Biochemist: A lone tyrosine stands out from a helix at the site on our target, an anti-sigma regulatory factor from Nocardiaceae.

The target sequence is: MTERNADHRAVDPARWTHHGHADPSSATILRRRVRRWAASFDVTEDLVDAIELATYEALANVVEHAYTTSDEPGIMTLTAVREDSTITITVVDAGIWKPPDPTPHRRHGLDLAAAVSDHLDLDHSAVGTVVSMTWALD

The starting design, an 82-residue minibinder, is: SEELRRQRQKMILQLARVVLKLGDKRRAGEPASEEDLFSELREVGEKFPAFSLVDLLELLGPDMFPMIGEKTYERAIKEAKQ

Predicted structure:
């Protein structure tokens, strides 16, 4: 399912979800939507930057790693939640990431997201991968 | 310290923003200057002298490859080591 990003910013929803194909243009569109959404709250520019860049890294990992053996892109799901004093971004795929390389520069490329989020949780399973990132507001 | 942690995070964010800018230009088919990239990365390094520009660029390597490609990344590392 493809959702148009920009048209719903007149409403400031505390939660939204996007289901769509895991391709580079969608990752860019979603990165920008998450940035606008985060910027709609009374938070620092550094926090908005952190949310945008961590989210983009998680989306890029799905695009590059989750469906490498498929002739067509799989599905990725992004959920963005503001609840009380926490922002949570969750990115889900149904693919199989390549096994992680233990050397630092050959991991799954979540070092940026981990460095700029307050918490990052990564769950690989037989049904896909869930990356969850959180930031405490203030 | 908490202040050092905050400053390191700021440096990482600024480095990543510079790299993303070049990557966005390339994906859009727009001219993208490596000389501007190297100059901007060096400026970030000078702004945060408590941390090694080279070390952080090496930490961000897996994230930078998809954004700017391996050759551009290797040149950025070489430039940062000067």
């Amino acid at each position: 399912m493809t959702e148009r990003n920009a048209d719903h910013r007149a409403v400031d929803p505390a939660r939204w979800t996007h289901h769509g194909h895991a391709d580079p243009s969608s990752a860019t569109i979603l990165r920008r939507r998450v940035r606008r959404w985060a910027a709609s709250f009374d938070v620092t520019e550094d926090l908005v930057d952190a949310i945008e860049l961590a989210t983009y890294e998680a989306l890029a990992n799905v695009v590059e790693h989750a469906y490498t053996t498929s002739d067509e892109p799989g599905i990725m799901t992004l959920t963005a939640v503001r609840e009380d004093s926490t922002i949570t971004i969750t990115v889900v795929d149904a693919g199989i990431w390549k096994p992680p390389d233990p050397t630092p520069h050959r991991r799954h490329g979540l070092d940026l997201a981990a460095a700029v989020s307050d918490h990052l949780d990564l769950d690989h399973s037989a049904v896909g991968t869930v990356v969850s990132m959180t930031w405490a507001l203030d | 310290s908490e202040e050092l942690r905050r400053q390191r995070q700021k440096m990482i964010l600024q480095l990543a923003r510079v790299v993303l800018k070049l990557g966005d230009k390339r994906r859009a088919g727009e001219p993208a200057s490596e000389e501007d990239l190297f100059s901007e990365l060096r400026e970030v390094g000078e702004k945060f002298p408590a941390f090694s520009l080279v070390d952080l660029l090496e930490l961000l390597g897996p994230d930078m490859f998809p954004m700017i490609g391996e050759k551009t990344y290797e040149r950025a590392i070489k430039e940062a080591k000067q």

Structural biologist: Every structure and binding outcome here is computed, not measured. The binder starts with its first and third helices against the target, and each variant is compared with the incumbent, the best design so far.

Biochemist: What does I12M+D63M do?

Structural biologist: Predicted binding is reduced. Binder Met63 meets target Asp111 and Leu112 but lacks the aspartate's hydrogen bond to the Leu112 backbone, while binder Met12 only grazes target Ala115. The pose shifts, and binder Gln9 and Leu60 lose their contacts. Either edit could be responsible.

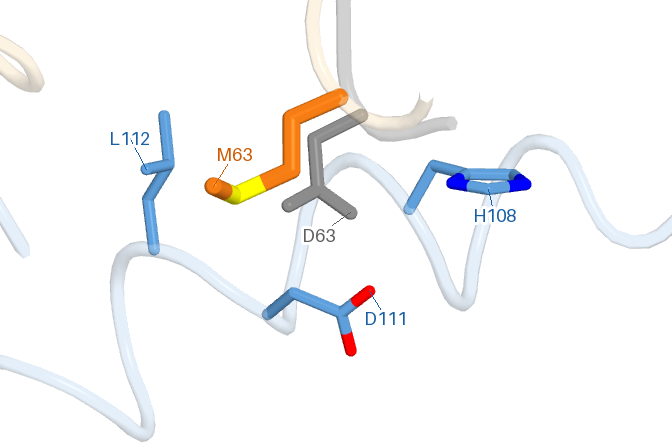
D63M near target His108, Asp111 and Leu112, with the old binder laid onto the new pose, the old side chain gray, the new one orange and target residues blue. In every panel, a dashed line is a polar contact in that particular model; the text counts only contacts that most of the models share.

Biochemist: And L13H+R17K+D63T?

Structural biologist: It is expected to be a far weaker binder. In the incumbent, Leu13 rests against target Asp49, Ala50 and Val116, and binder Arg17 pairs with that aspartate. A polar histidine may suit the leucine's niche poorly, but the variant has no reliable placement in which to check.

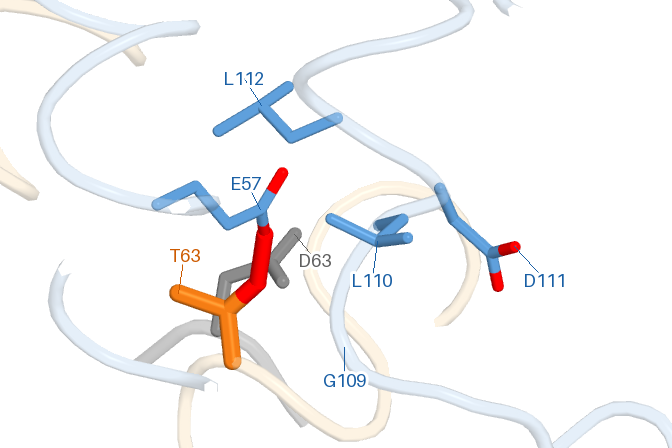
D63T with target Glu57, Asp111 and Leu112.

Biochemist: How about R17N+D24N?

Structural biologist: The modelled interface deteriorates. Binder Asn17 makes a hydrogen bond to target Asp49 in place of a salt bridge, and binder Asn24 gives up the bridge to target Arg31. Neutral amides probably cannot make up for the lost charge pairing.

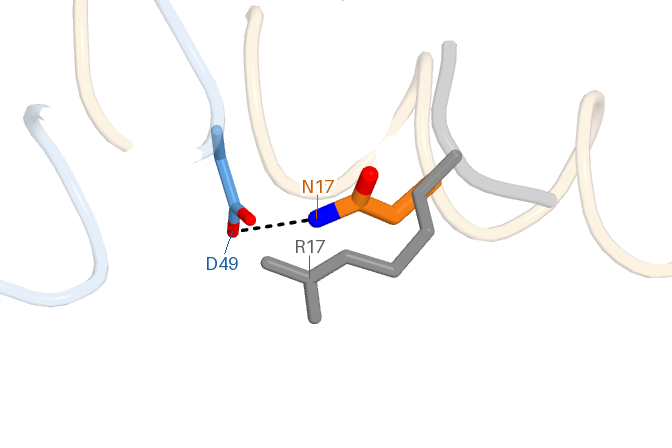
R17N beside target Asp49.

Biochemist: What happens with Q9R+L59Y+D63K?

Structural biologist: That set is computed to be unfavorable. Binder Arg9 gains a salt bridge to target Asp118, binder Tyr59 lies against target Leu112 instead of Asp111, and binder Lys63 loses the hydrogen bond to the Leu112 backbone. The charges look better matched, so charge alone does not explain the result.

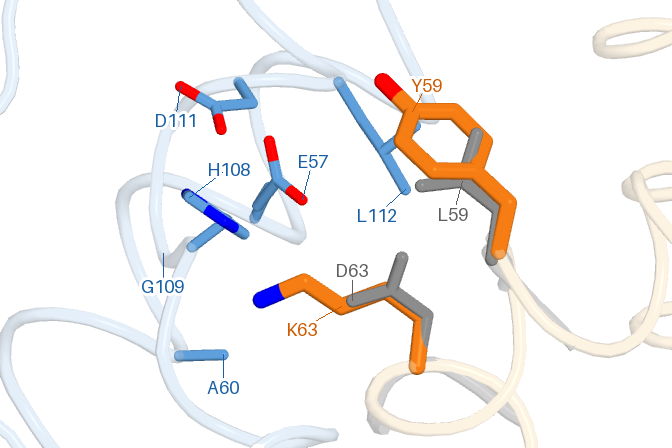
D63K and L59Y near target Glu57, Asp111 and Leu112, with the old binder laid onto the new pose.

Biochemist: And L60K+D63E?

Structural biologist: The pair is predicted to impair binding. Binder Leu60 sits against target Leu112, which lysine hardly reaches, and binder Glu63 comes close to the like charge of target Asp111. Lost hydrophobic contact and repulsion are both plausible costs.

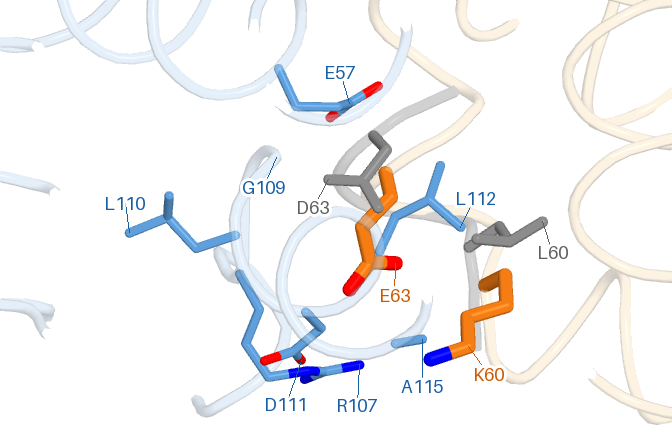
D63E and L60K with target Glu57, Asp111, Leu112 and Ala115.

Biochemist: Where does I12R+R17Q+L59Y land?

Structural biologist: Predicted binding is greatly reduced, and the binder's position becomes uncertain. Glutamine cannot keep binder Arg17's salt bridge to target Asp49, and binder Arg12 would bring a charge near the nonpolar target Leu112, Ala115 and Val116. Those changes may hurt, as may replacing binder Leu59.

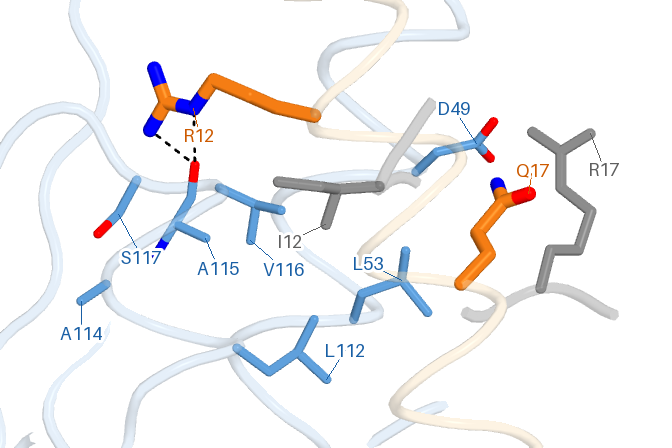
R17Q and I12R with target Asp49, Leu112, Ala115 and Val116.

Biochemist: What about L13W+L59H+P66R?

Structural biologist: It is computed to be strongly unfavorable, again without a dependable pose. Tryptophan may be too bulky for binder Leu13's place by target Ala50 and Val116. I cannot separate that from replacing binder Leu59, next to target Asp111, or binder Pro66, next to target Glu64.

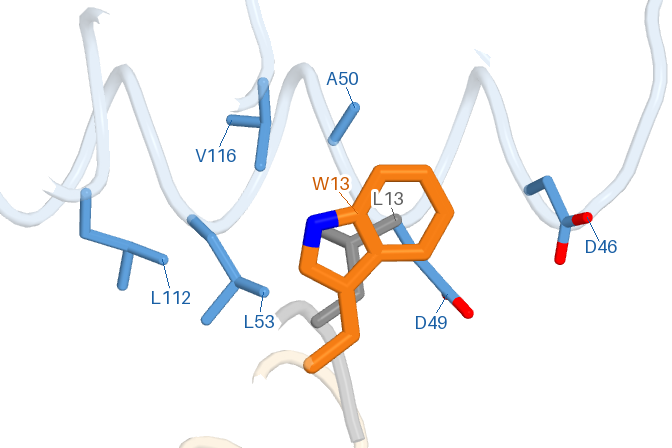
L13W among target Asp46, Asp49, Ala50 and Val116.

Biochemist: And R27K alone?

Structural biologist: Predicted binding is essentially unchanged, so the starting design remains the incumbent. Arginine and lysine at binder position 27 both merely brush target Thr28, so this charge-preserving edit probably has little to disturb.

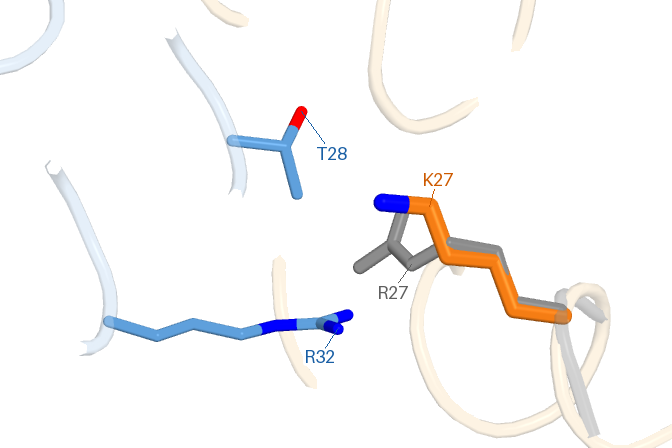
R27K near target Thr28 and Arg32, with the old binder laid onto the new pose.

Biochemist: What does L20R do?

Structural biologist: Predicted binding is greatly improved, and this variant becomes the incumbent. Where binder Leu20 leans on target Arg31 and Tyr56, the arginine forms salt bridges with target Asp49 and Glu52, despite the nearby positive charge of target Arg35. The pose shifts, bringing binder Ala16 onto target Leu53 and parting binder Asp24 from target Arg31. Pairing with the acidic patch apparently outweighs the losses.

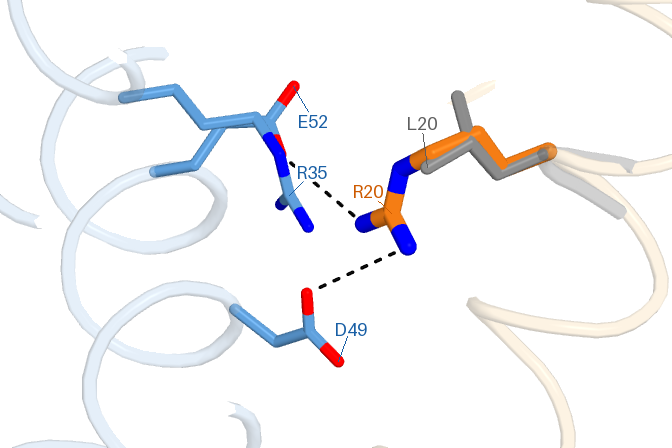
L20R with target Arg35, Asp49 and Glu52, with the old binder laid onto the new pose.

Biochemist: How does I12L+L59A compare?

Structural biologist: It is expected to be a much weaker binder, with no trustworthy placement. The incumbent's Ile12 now touches target Val116, and its Leu59 covers target Asp111 and Leu112. Alanine is probably too short to do the same, though the altered branching at position 12 may also matter.

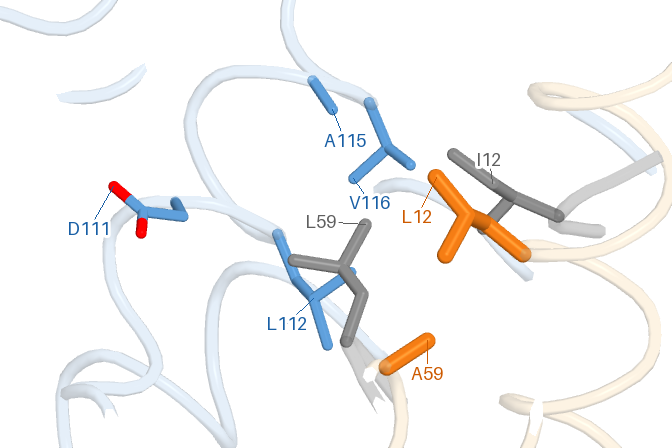
I12L and L59A with target Asp111, Leu112, Ala115 and Val116.

Biochemist: And R17K+P62G+D63F?

Structural biologist: Predicted binding stays about level, and these edits are not kept. Binder Lys17 preserves the arginine's salt bridges to target Asp46 and Asp49, suggesting that either positive residue serves. Binder Gly62 exchanges contact with target Arg106 for a backbone hydrogen bond to target His105, while binder Phe63 meets target Leu53 instead of Tyr56 and Leu112.

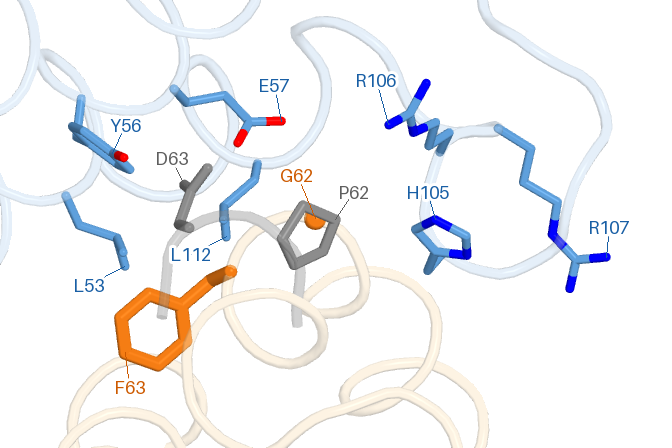
D63F and P62G with target Leu53, Tyr56, His105 and Arg106.

Biochemist: What comes of F65V+P66R?

Structural biologist: The modelled interface improves, and both edits are carried forward. Binder Arg66 keeps the proline's contact with target Tyr56, reaches target Ala60, and forms salt bridges with target Glu57 and Glu64. Binder position 65 has no steady contact before or after, so the arginine is the likelier contributor, although this variant does not isolate it.

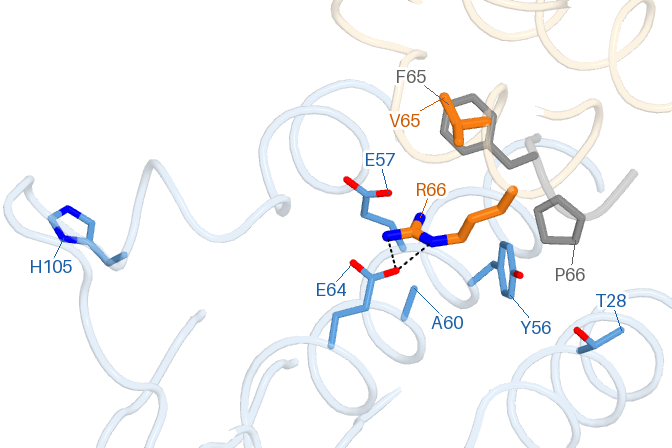
P66R and F65V with target Tyr56, Glu57, Ala60 and Glu64.

Biochemist: And L13R+L60I?

Structural biologist: The pair is predicted to impair binding severely. Binder Arg13 gains a salt bridge to target Asp46 but loses the leucine's contacts with target Asp49 and Val116, while binder Ile60 still touches target Leu112. Farther away, binder Arg66 loses its bridge to target Glu57. I infer that position 13 needs a nonpolar fit even with acids nearby.

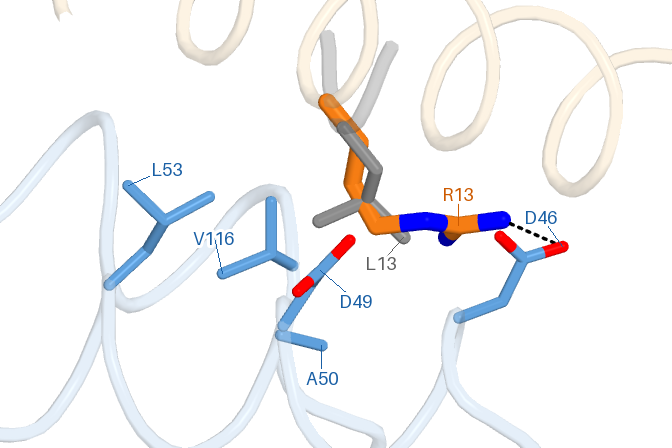
L13R among target Asp46, Asp49, Ala50 and Val116.

Biochemist: How about R20K+R27K+D63F?

Structural biologist: This variant is expected to be a stronger binder and takes over as incumbent. In the outgoing incumbent, Arg20 no longer holds its salt bridges, whereas Lys20 pairs with target Glu52. Binder Phe63 trades the aspartate's bridge to target Arg31 for contact with target Tyr56, staying against target Leu53, a setting that should suit an aromatic ring. Binder Lys27 makes no lasting contact. The gain could come from position 20, 63 or both.

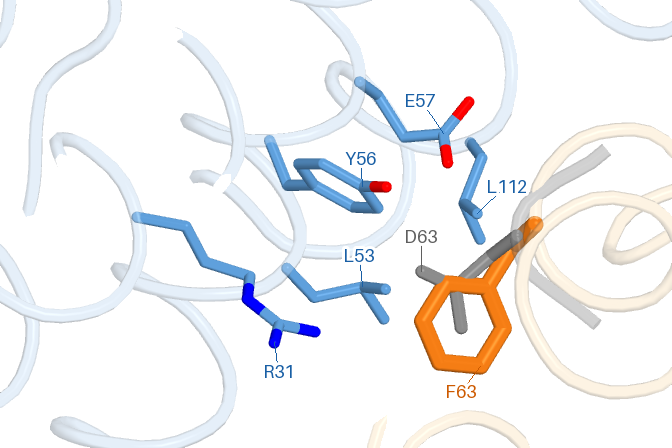
D63F with target Arg31, Leu53 and Tyr56.

Biochemist: What does S52D+P62N do?

Structural biologist: It is computed to be about neutral, so the incumbent stays. Binder position 52, in a loop, engages the target with neither side chain. Binder Asn62 replaces the proline's packing against target His108 with hydrogen bonds to that histidine and the target Arg107 backbone, apparently an even exchange.

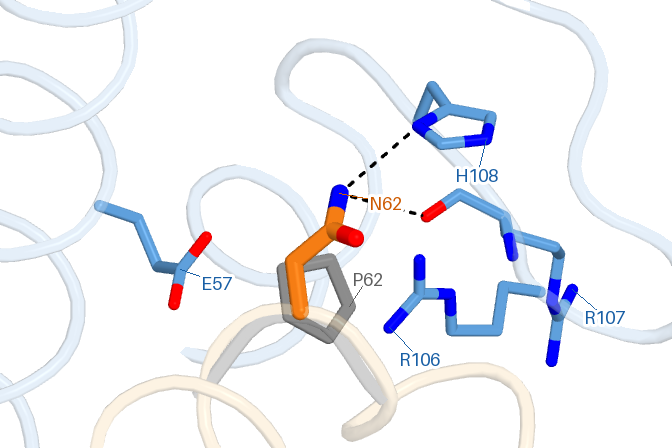
P62N near target Arg106, Arg107 and His108.

Biochemist: And M11K?

Structural biologist: Predicted binding is much the same, and the edit is not retained. Neither methionine nor lysine at this position in the binder's first helix holds a contact with the target, which probably explains the indifference.

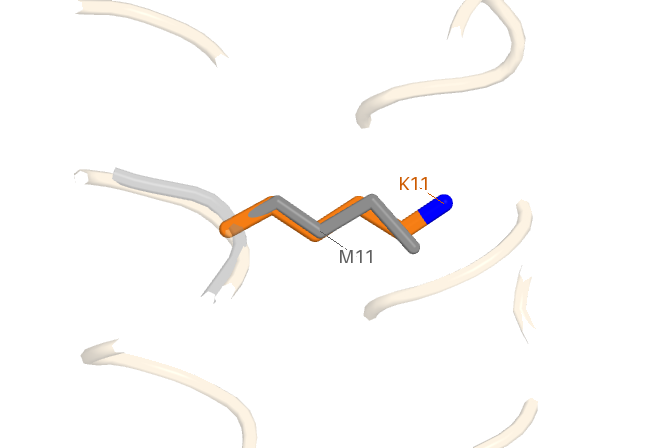
M11K, with no target residue close enough to be drawn.

Biochemist: What about R66N?

Structural biologist: The modelled interface deteriorates. Binder Asn66 touches and hydrogen-bonds to target Tyr56, but the salt bridges to target Glu57 and Glu64 disappear, as does the contact with target Ala60. Binder Phe63 also comes off the tyrosine. This single edit supports a role for the arginine, probably through its reach and charge.

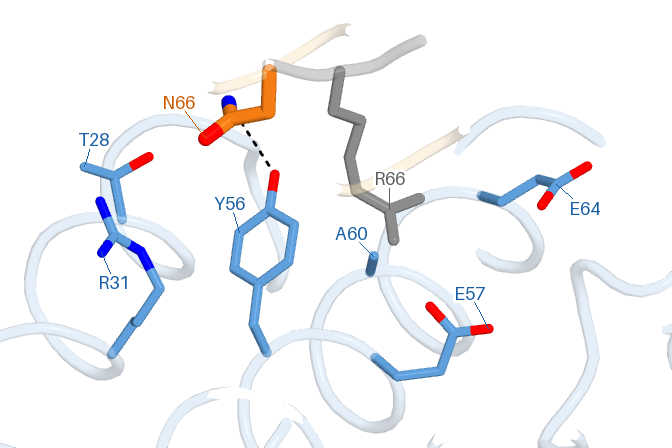
R66N with target Tyr56, Glu57, Ala60 and Glu64.

Biochemist: And L59P?

Structural biologist: Predicted binding is sharply reduced. Binder Leu59 lies across target Asp111 and Leu112, while proline only skims the latter. Proline also lacks a backbone amide hydrogen and may distort the third helix. That could explain why the effects spread, with binder Phe63 leaving target Tyr56 and binder Lys20 leaving target Glu52.

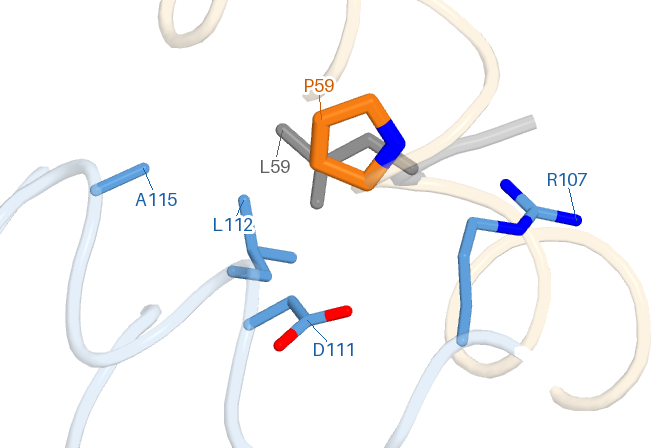
L59P near target Asp111, Leu112 and Ala115.

Biochemist: How does P62H+F63K+R66N fare?

Structural biologist: It is expected to be a weaker binder. Binder His62 hydrogen-bonds to target Arg106, but binder Lys63 keeps only target Leu53, losing Tyr56, and binder Asn66 has no stable partner. Binder Lys20 also loses its bridge to target Glu52. Uncovering the tyrosine and giving up charge pairs are the likely costs.

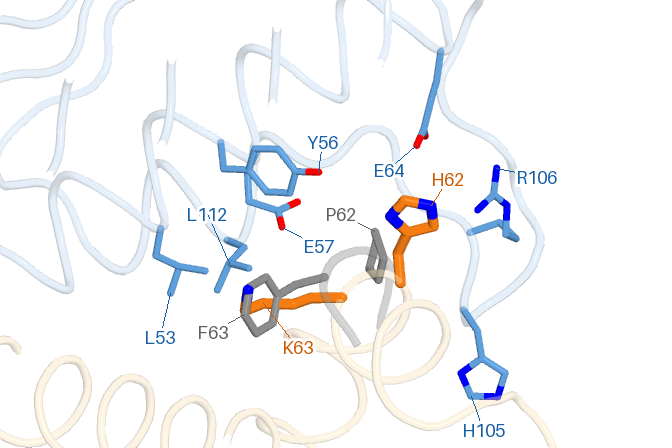
F63K and P62H with target Leu53, Tyr56 and Arg106.

Biochemist: Which design is best overall?

Structural biologist: The incumbent reached with R20K+R27K+D63F. It differs from the start by L20K+R27K+D63F+F65V+P66R, its predicted binding is greatly improved over the start, and its interface is modelled with confidence.

Its sequence is: SEELRRQRQKMILQLARVVKKLGDKRKAGEPASEEDLFSELREVGEKFPAFSLVDLLELLGPFMVRMIGEKTYERAIKEAKQ

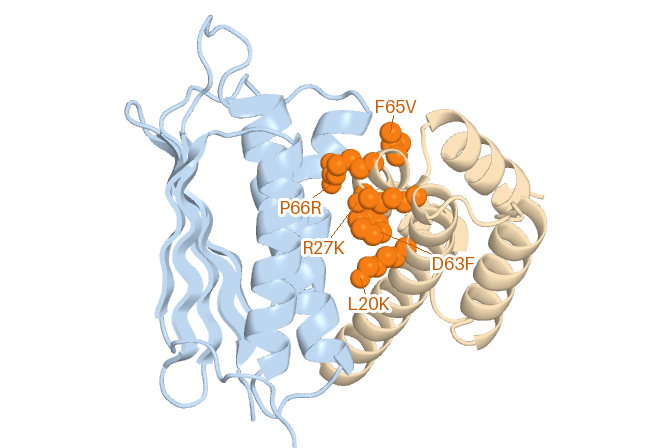
The whole final complex, with the target pale blue, the binder pale orange and the side chains that differ from the start as orange spheres.

Biochemist: So what does this target want from a binder?

Structural biologist: The predictions favor long, positive side chains facing the target's acidic helix. Binder Arg17 pairs with target Asp46 and Asp49, binder Lys20 with target Glu52, and binder Arg66 with target Glu57 and Glu64.

Alongside those charges, they favor nonpolar contact: binder Ile12 on target Val116, binder Leu13 by target Ala50, binder Leu59 and Leu60 around target Leu112, and binder Phe63 against target Leu53 and Tyr56. Binder Arg5 and Gln9 add hydrogen bonds to the target backbone at Ser117 and Ala115, respectively, while binder positions 11, 27, 52 and 62 appear more tolerant.

They argue most directly against proline at binder position 59 and asparagine at 66. With less certainty, since the edits come in groups, they also disfavor neutral amides at 17, bulky or charged replacements for Leu13, and lysine at 60 or 63. Positive charge seems useful where it reaches a carboxylate while leaving that nonpolar contact intact.